User: The target is an RNA-binding protein from Campylobacterota, possibly just one domain, and the binder is an antibody Fv.

Target sequence: MIVEFVENYLSLLIDDKDSYNIELQEISENFSHINIYAKEDCIGLIVGKRGMLKNSLKTVINGCKIKNGKAYKINVIQKD

Starting Fv: VH: QVQLVQSGAEVKKPGSSVKVSCKASGYTFTLYWMHWVRQAPGQGLEWIGYIRLNDDDIEYNQKFKDKATITADESTNTAYMELSSLRSEDTAVYYCARTSVQKSYWGQGTLVTVSS VL: DIQMTQSPSTLSASVGDRVTITCSASSSKSLFHWYQQKPGKAPKLLIYTASNLASGVPARFSGSGSGTEFTLTISSLQPDDFATYYCHQWHPSQWTFGQGTKVEVK

Structure prediction before any mutation:
């Protein structure tokens, strides 16, 4: 569910699905990382100026009841 | 080609501070994490922390969060690491490293010697 | 939190030997790398994501493993391979290194 939400969000920004992949990484029972591995061309689009888009996505996810009480950190990682 | 060039060796007295620089070229400076790693004489590698300016992503090893301050200046493509309240056990070679998942580039290292 | 244990700490070998270094991690949810370091030099990336050779690394190096157990193998040791090897765990917000394995002349 959460990964599908992030995939749908990124699909609005990036046409080429081969340019990124998403990994859900459980850190503890109530805390996970959402790791977005992306090519250099996509990092700026995903993060936004001064991280504004990444932080907005994190705020929506952590404020939404669909997360079932879990907290998330979003990491945007350059793969190439 | 990617290059990381660090500032020269430093000799410091206990209780003082030092600021090591790492000037980057050959890539888009703001888009990559710049890590700092130290290695004491005859010892292994020890991660200090990182910075990425694109999204103001800064993290520290818990061991160093009261010891090290990592900054960067995108106008000069230079990362900095400042160590405070130096002790003899802070004597080490300090490396900067730029990473992605598949590639890793390292500076030449900066020897910081803390002698009483 | 994350702990890395390499074995052995020191390994004596001859040119042509098959060398195996192991690394155990306390957590299974991270990227796993191997580095080579020679005296007075910065570390060099050998293997990324457990089993992929970094650019310019000879084919005699290989990595394997998953979860918490990882292995670096040198199929036929060459003179250039006497060095210290580090396993490296990359959580996106944290790096951890093993204590190192020194491979030295027998």
């Amino acid at each position: 569910m959460i990964v599908e939400f992030v995939e749908n969000y990124l699909s609005l920004l990036i046409d080429d699905k081969d340019s990124y992949n998403i990994e859900l990484q459980e850190i503890s029972e109530n805390f996970s990382h959402i790791n977005i591995y992306a090519k250099e061309d996509c990092i700026g689009l995903i993060v936004g100026k001064r991280g504004m888009l990444k932080n907005s996505l994190k705020t929506v996810i952590n404020g939404c009841k669909i997360k079932n009480g879990k907290a998330y950190k979003i990491n945007v990682i350059q793969k190439d | 080609q990617v290059q990381l060039v660090q500032s020269g060796a430093e000799v410091k007295k206990p209780g003082s501070s030092v600021k090591v620089s790492c000037k980057a070229s050959g890539y888009t400076f703001t888009l990559y994490w710049m890590h700092w790693v130290r290695q004491a004489p005859g010892q292994g590698l020890e991660w200090i922390g990182y910075i990425r300016l694109n999204d103001d992503d800064i993290e520290y090893n818990q061991k160093f969060k009261d010891k090290a301050t990592i900054t960067a200046d995108e106008s000069t493509n230079t990362a900095y690491m400042e160590l405070s309240s130096l002790r003899s056990e802070d004597t080490a070679v300090y490396y900067c490293a730029r990473t992605s998942v598949q590639k890793s580039y390292w500076g030449q290292g900066t020897l910081v010697t803390v002698s009483s | 939190d994350i702990q890395m244990t390499q074995s052995p700490s020191t390994l004596s070998a001859s040119v042509g030997d098959r060398v195996t270094i192991t690394c155990s991690a306390s957590s299974s949810k991270s990227l796993f790398h191997w580095y080579q370091q020679k005296p007075g030099k910065a570390p060099k990336l050998l293997i990324y994501t457990a089993s992929n050779l970094a650019s310019g690394v000879p084919a005699r190096f290989s990595g394997s493993g998953s979860g918490t157990e990882f292995t670096l193998t040198i199929s036929s040791l060459q003179p250039d391979d006497f060095a210290t090897y580090y396993c490296h765990q990359w959580h996106p917000s944290q790096w951890t290194f093993g204590q190192g394995t020194k491979v030295e002349v027998k």

What does the site look like?

Expert: It spans a sheet bearing Gln25, Tyr37, Lys73 and Val76 to Gln78, the tail ending at Asp80, and a helical flank with Glu40, Val47 and Lys54. Target residues have no prefix; H: and L: mark the binder's heavy and light chains, numbered sequentially. All structures and binding effects here are computed, and none is measured.

User: Is a design with H:Tyr32Asn, H:Asn54Lys, H:Asp55Ser and H:Ser100Arg a stronger or weaker binder than the start?

Expert: Weaker, by prediction, so the start remains the running best. No reliable pose emerges. The substitutions endanger H:Tyr32's hydrogen bonds to Glu40 and Gln78, H:Asp55's salt bridge with Lys54 and H:Ser100's fit against Gln78, but their effects can't be separated.

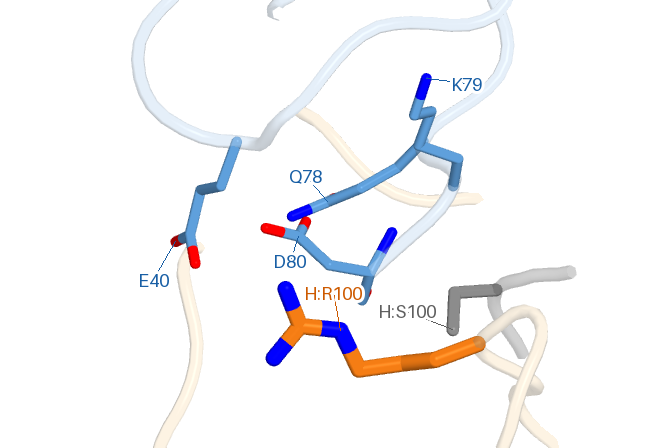
H:Ser100Arg is overlaid on the earlier pose near Gln78 and Asp80, with the old side chain gray, the new orange and target residues blue. Here and below, any dashes link polar atoms that lie close in one sampled model; the text goes by what most predictions agree on, which may be fewer bonds.

User: Should L:Pro92Gly and L:Gln94His go into the affinity-maturation round?

Expert: Yes; predicted binding improves greatly, making this the running best. In CDR-L3, proline rests against Gln25 and Ile77, whereas glycine hydrogen-bonds to Gln25 through its backbone. Glycine's flexibility and free amide may allow a closer fit. Position 94 makes no lasting contact either way, though an indirect contribution is possible.

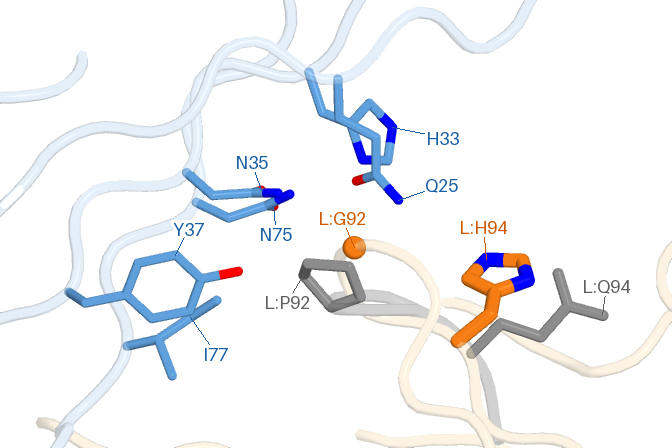
L:Pro92Gly and L:Gln94His are shown with Gln25, Asn75 and Ile77.

User: Is the design with H:Tyr50Glu, H:Arg52Tyr, H:Ser100His and H:Val101Pro worse at binding than the running best?

Expert: Yes, far worse in the model, with no dependable pose. In the running best, H:Tyr50 hydrogen-bonds to Lys73, H:Arg52 to Val76's backbone and H:Ser100 to Asp80's. H:Val101 pairs backbones with Gln78, which proline, lacking an amide hydrogen, could disrupt.

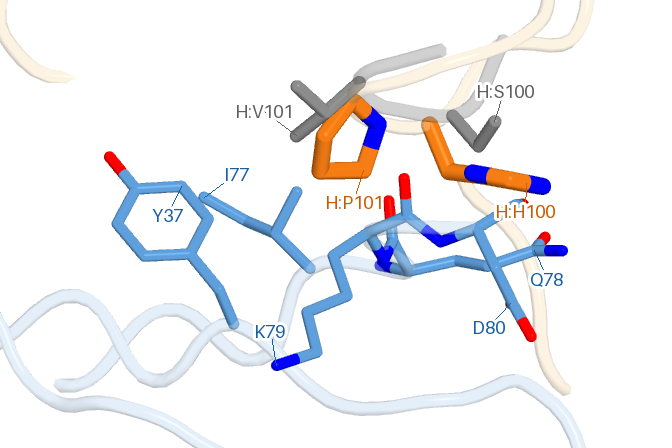
H:Val101Pro and H:Ser100His are overlaid on the earlier pose beside Tyr37, Gln78 and Asp80.

User: Are H:Arg98Trp, H:Val101Pro, L:Ser30Glu and L:Leu31Ala going to make it bind worse?

Expert: Yes, much worse, the prediction says, and the pose is again uncertain. Proline may upset the same backbone pairing, but H:Arg98's hydrogen bond to Gln78 and L:Leu31's packing against Tyr37 are also at stake.

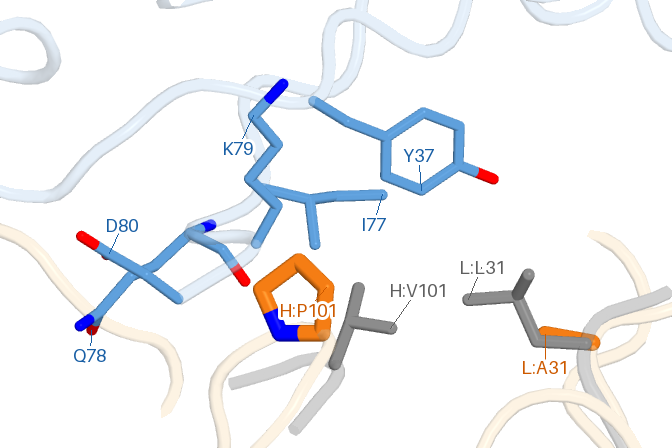
H:Val101Pro and L:Leu31Ala are overlaid on the earlier pose near Tyr37 and Gln78.

User: Weaker or stronger: the binder with H:Asn54Ile and L:His91Val?

Expert: Stronger, as modelled, and it becomes the running best. In CDR-H2, isoleucine gives up asparagine's contacts with Arg50 and Gly51 but stays against Val47, a plausible hydrophobic match. Valine loses histidine's hydrogen bond to Gln25 and only grazes the sheet. With hydrogen bonds lost at both positions, the contacts don't fully explain the gain.

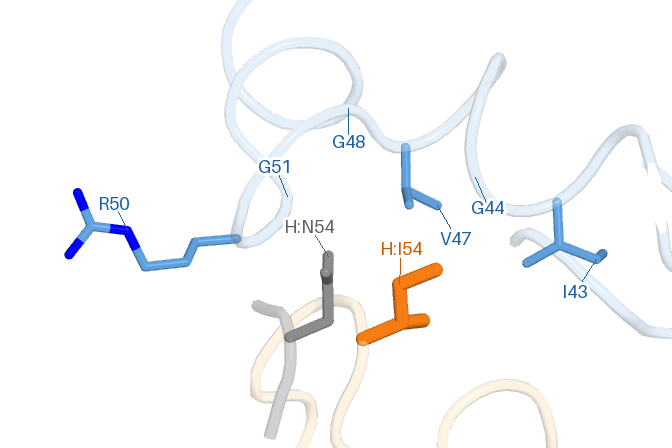
H:Asn54Ile is shown beside Val47, Arg50 and Gly51.

User: Is the L:Ser28Lys and L:Ser30Thr design stronger or weaker than the running best?

Expert: Neither; it is predicted to be about on par and isn't kept. Lysine drops the serine's hydrogen bond to Glu26's backbone, while position 30 still just brushes Gln25. That bond on CDR-L1 seems dispensable.

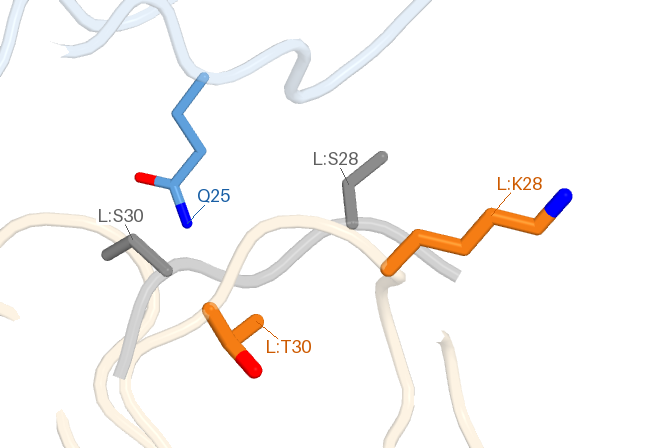
L:Ser28Lys and L:Ser30Thr are shown with Gln25, the old binder overlaid on the new pose.

User: Should H:Val101Gln, H:Gln102Arg, L:Leu53Arg and L:Ser93Val go into the maturation round?

Expert: Yes; they boost predicted binding and give the next running best. H:Gln101 loses valine's packing on Lys79 but keeps Tyr37 and the Gln78 pairing. Its backbone and that of H:Arg102 now hydrogen-bond to Asp80, and the arginine packs there too, so CDR-H3 may hold the acidic tail better. L:Val93 trades a hydrogen bond to Lys73 for packing against Asn75, while L:Arg53 has no stable contact. Nearby, L:Ser27 and L:Trp90 gain hydrogen bonds to Gln25. No single substitution can take the credit.

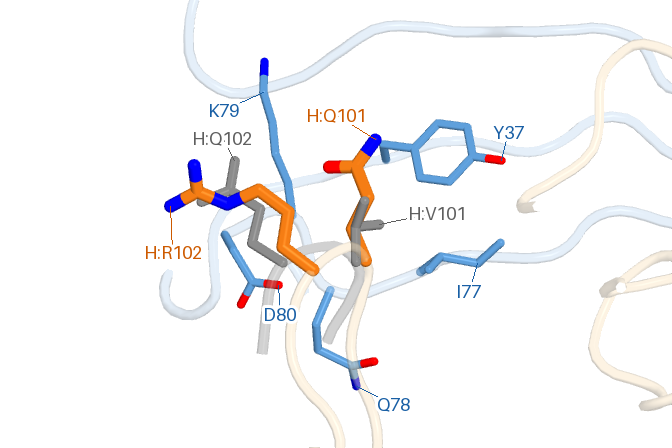
H:Val101Gln and H:Gln102Arg are shown with Tyr37, Gln78, Lys79 and Asp80.

User: Is the design with H:Arg52Leu and L:Lys29Leu worse at binding?

Expert: Yes, predicted binding falls sharply, and no trustworthy pose is found. H:Arg52 sits near the like-charged Lys54, but it hydrogen-bonds to Val76's backbone, which a leucine side chain cannot do. L:Lys29 only skims the sheet around Gln25.

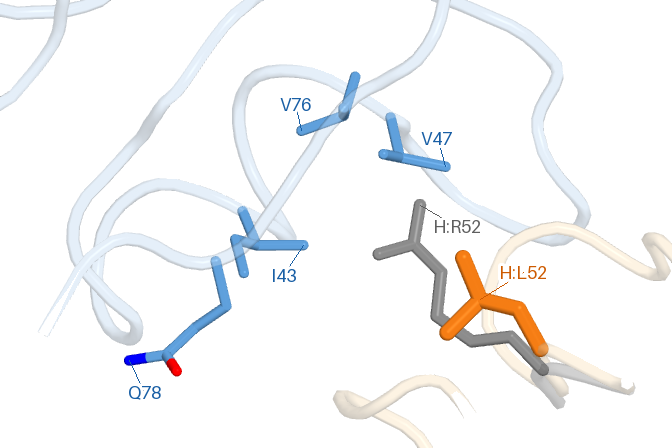
H:Arg52Leu is shown with Val47, Val76 and Gln78.

User: Are H:Thr28Lys and L:Lys29Leu going to make it bind worse?

Expert: Yes, worse in the model. Threonine's hydrogen bond to Glu40 becomes a glancing contact, and L:Leu29 leaves the target. L:Ser27 and L:Trp90 lose their bonds to Gln25, and H:Gln101 its pairing with Gln78. The previous design also has L:Lys29Leu and falls further, hinting that losing H:Arg52 adds its own cost.

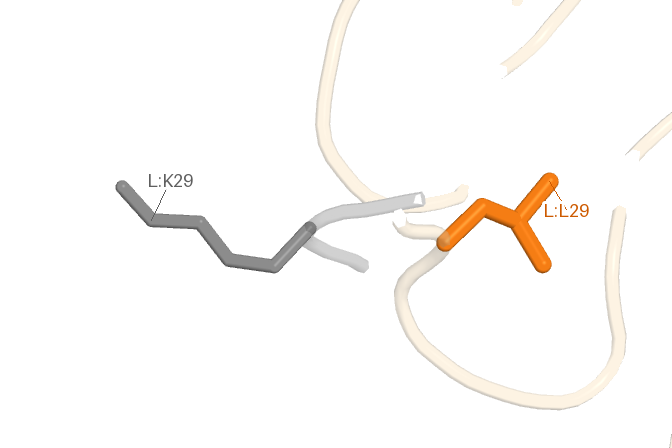
L:Lys29Leu is shown with the old binder overlaid on the new pose and no target residue near enough to draw.

User: Weaker or stronger: the binder with H:Tyr32Phe, H:Ile54Asp, H:Asp55Gly and H:Thr99Val?

Expert: Much weaker, by prediction. Phenylalanine still packs but lacks the hydroxyl that bonds to Glu40. Positions 54 and 55 both leave Val47 for Arg50, and the Lys54 salt bridge disappears. Position 99 stays off the target. The new Arg50 contacts apparently can't make up for the losses.

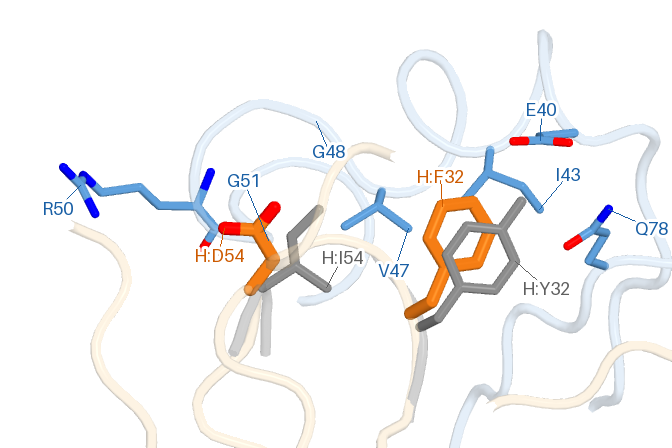
H:Ile54Asp and H:Tyr32Phe are shown with Glu40, Val47 and Arg50, the old binder overlaid on the new pose.

User: Is the design with H:Arg52Val, H:Asp55Tyr, H:Lys103His and L:Leu31Val stronger or weaker than the running best?

Expert: Far weaker, as computed. H:Val52 loses touch with the target. H:Tyr55 bonds to Val76's backbone in its place but forfeits the Lys54 salt bridge. H:His103 still reaches Asp80, while the shorter L:Val31 scarcely meets Tyr37. Replacing the bond to Val76 is evidently not enough here.

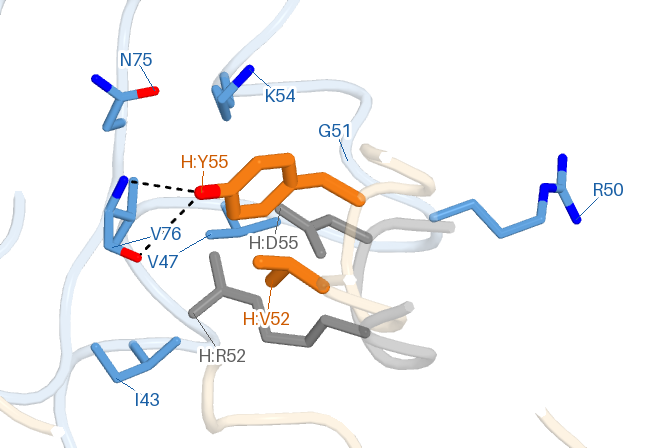
H:Asp55Tyr and H:Arg52Val are shown with Val47, Lys54 and Val76.

User: Should H:Asp55Thr and L:Ser27Asn go into the maturation round?

Expert: No; they undermine predicted binding. Neutral threonine cannot form the Lys54 salt bridge and hardly reaches Val47, while asparagine loses serine's hydrogen bond to Gln25. Either loss could be responsible.

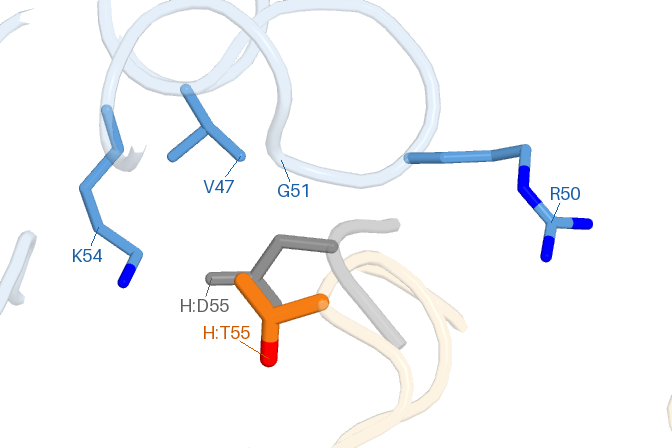
H:Asp55Thr is shown beside Val47 and Lys54.

User: Is the H:Thr28Lys and H:Lys103Arg design worse at binding?

Expert: No, it is predicted to be comparable, so the running best stays. This time H:Lys28 replaces threonine's hydrogen bond with a salt bridge to Glu40, while position 103 loses its backbone bond to Asp80. The effects may cancel, or both be small. This also points toward L:Lys29Leu as the liability in the earlier pairing with H:Thr28Lys.

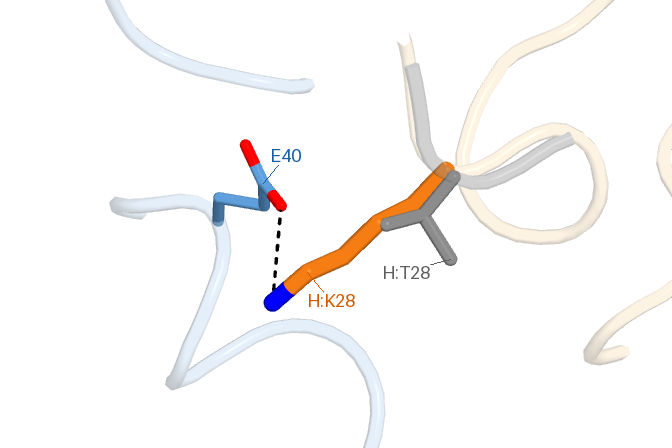
H:Thr28Lys is shown beside Glu40.

User: Are L:Ser27Leu and L:Gly92Asn going to make it bind worse?

Expert: Yes, far worse by prediction. Both positions lose their hydrogen bonds to Gln25. Leucine merely brushes Glu26 and Ile27, while asparagine engages His33 and Lys73, and H:Glu59's salt bridge with Lys73 disappears. Larger side chains here may pull the light chain off Gln25.

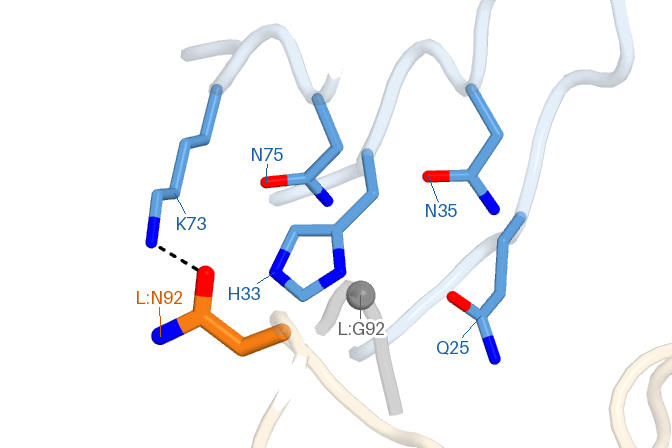
L:Gly92Asn is shown with Gln25, His33 and Lys73.

User: Weaker or stronger: the binder with L:Ser28His and L:Ser30Thr?

Expert: Weaker, in the model. Both serines only graze Gln25, whereas both replacements hydrogen-bond to it, and histidine also engages Ile27. However, L:Ser27 and L:Trp90 lose their Gln25 bonds, so the new contacts may simply displace better ones.

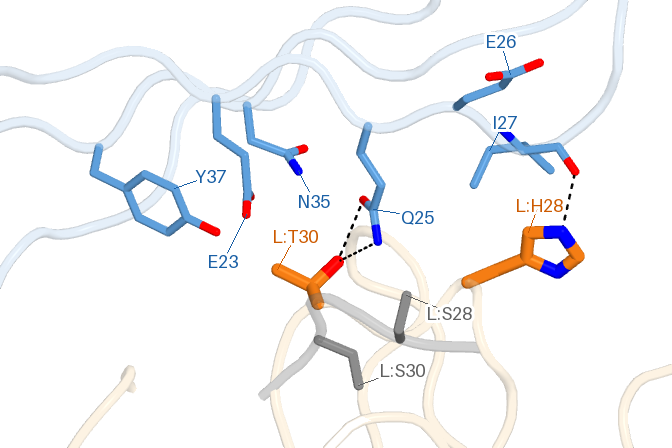
L:Ser28His and L:Ser30Thr are shown with Gln25 and Ile27, the old binder overlaid on the new pose.

User: Is the design with H:Gln101Val, L:Val91His, L:Gly92Pro and L:Val93Ser stronger or weaker than the running best?

Expert: Much weaker, as predicted. All four restore starting residues. L:Pro92 lies against Asn75 and Ile77, and the Gln25 bonds from positions 27, 90 and 92 vanish. L:His91 finds no lasting partner, and L:Ser93 returns to Lys73. H:Val101 loses the Gln78 pairing, although valine supports it in earlier designs, so a shift in the whole fit seems likely.

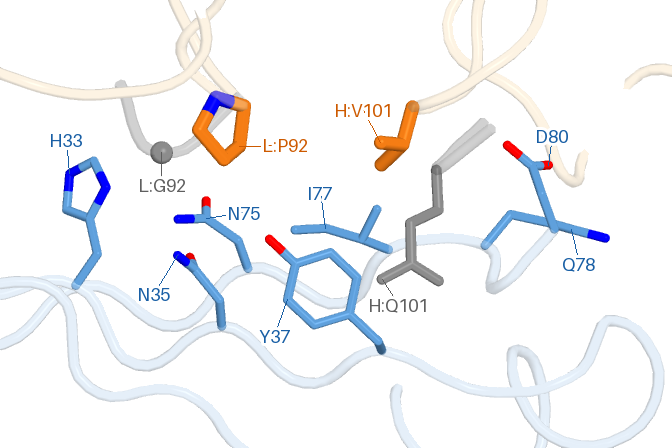
H:Gln101Val and L:Gly92Pro are shown with Tyr37, Asn75, Ile77 and Gln78.

User: Which design is best overall?

Expert: The one carrying H:Asn54Ile, H:Val101Gln, H:Gln102Arg, L:Leu53Arg, L:His91Val, L:Pro92Gly, L:Ser93Val and L:Gln94His. It is predicted to bind far better than the start, with a confidently modelled interface.

Final Fv: VH: QVQLVQSGAEVKKPGSSVKVSCKASGYTFTLYWMHWVRQAPGQGLEWIGYIRLIDDDIEYNQKFKDKATITADESTNTAYMELSSLRSEDTAVYYCARTSQRKSYWGQGTLVTVSS VL: DIQMTQSPSTLSASVGDRVTITCSASSSKSLFHWYQQKPGKAPKLLIYTASNRASGVPARFSGSGSGTEFTLTISSLQPDDFATYYCHQWVGVHWTFGQGTKVEVK

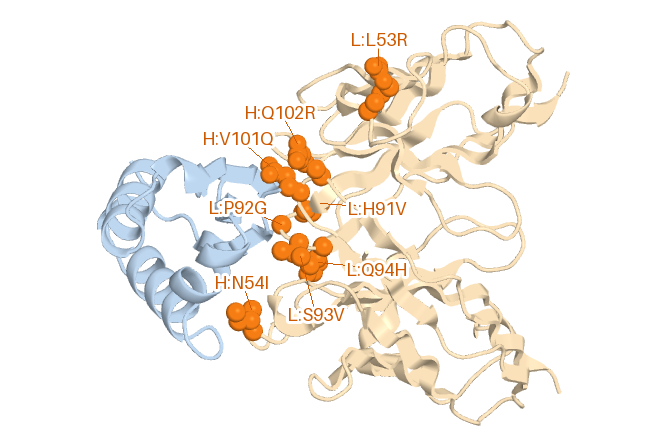
The final complex shows the target in pale blue, the binder in pale orange and side chains differing from the start as orange spheres.

User: What does this target want from a binder?

Expert: Substitutions come in groups, so single-position preferences are inferences. On the sheet, the predictions favor small residues that hydrogen-bond to Gln25, namely L:Ser27 and L:Gly92, with L:Trp90 and H:Trp33 covering Ile77 and L:Leu31 against Tyr37. At the tail, they favor a CDR-H3 backbone free to bond with Gln78 and Asp80, as with H:Gln101 and H:Arg102.

Toward the helices, they favor hydrophobic H:Ile54 on Val47, acidic H:Asp55 opposite Lys54, H:Arg52 reaching Val76's backbone, and hydrogen-bond donors such as H:Tyr32 at Glu40. H:Asp56 and H:Glu59 supply acidic partners for Arg50 and Lys73.

They disfavor proline at H:101, anything tried beyond glycine at L:92, leucine at L:29, replacing H:Arg52 or H:Asp55, and new contacts that come at the expense of the existing hold on Gln25.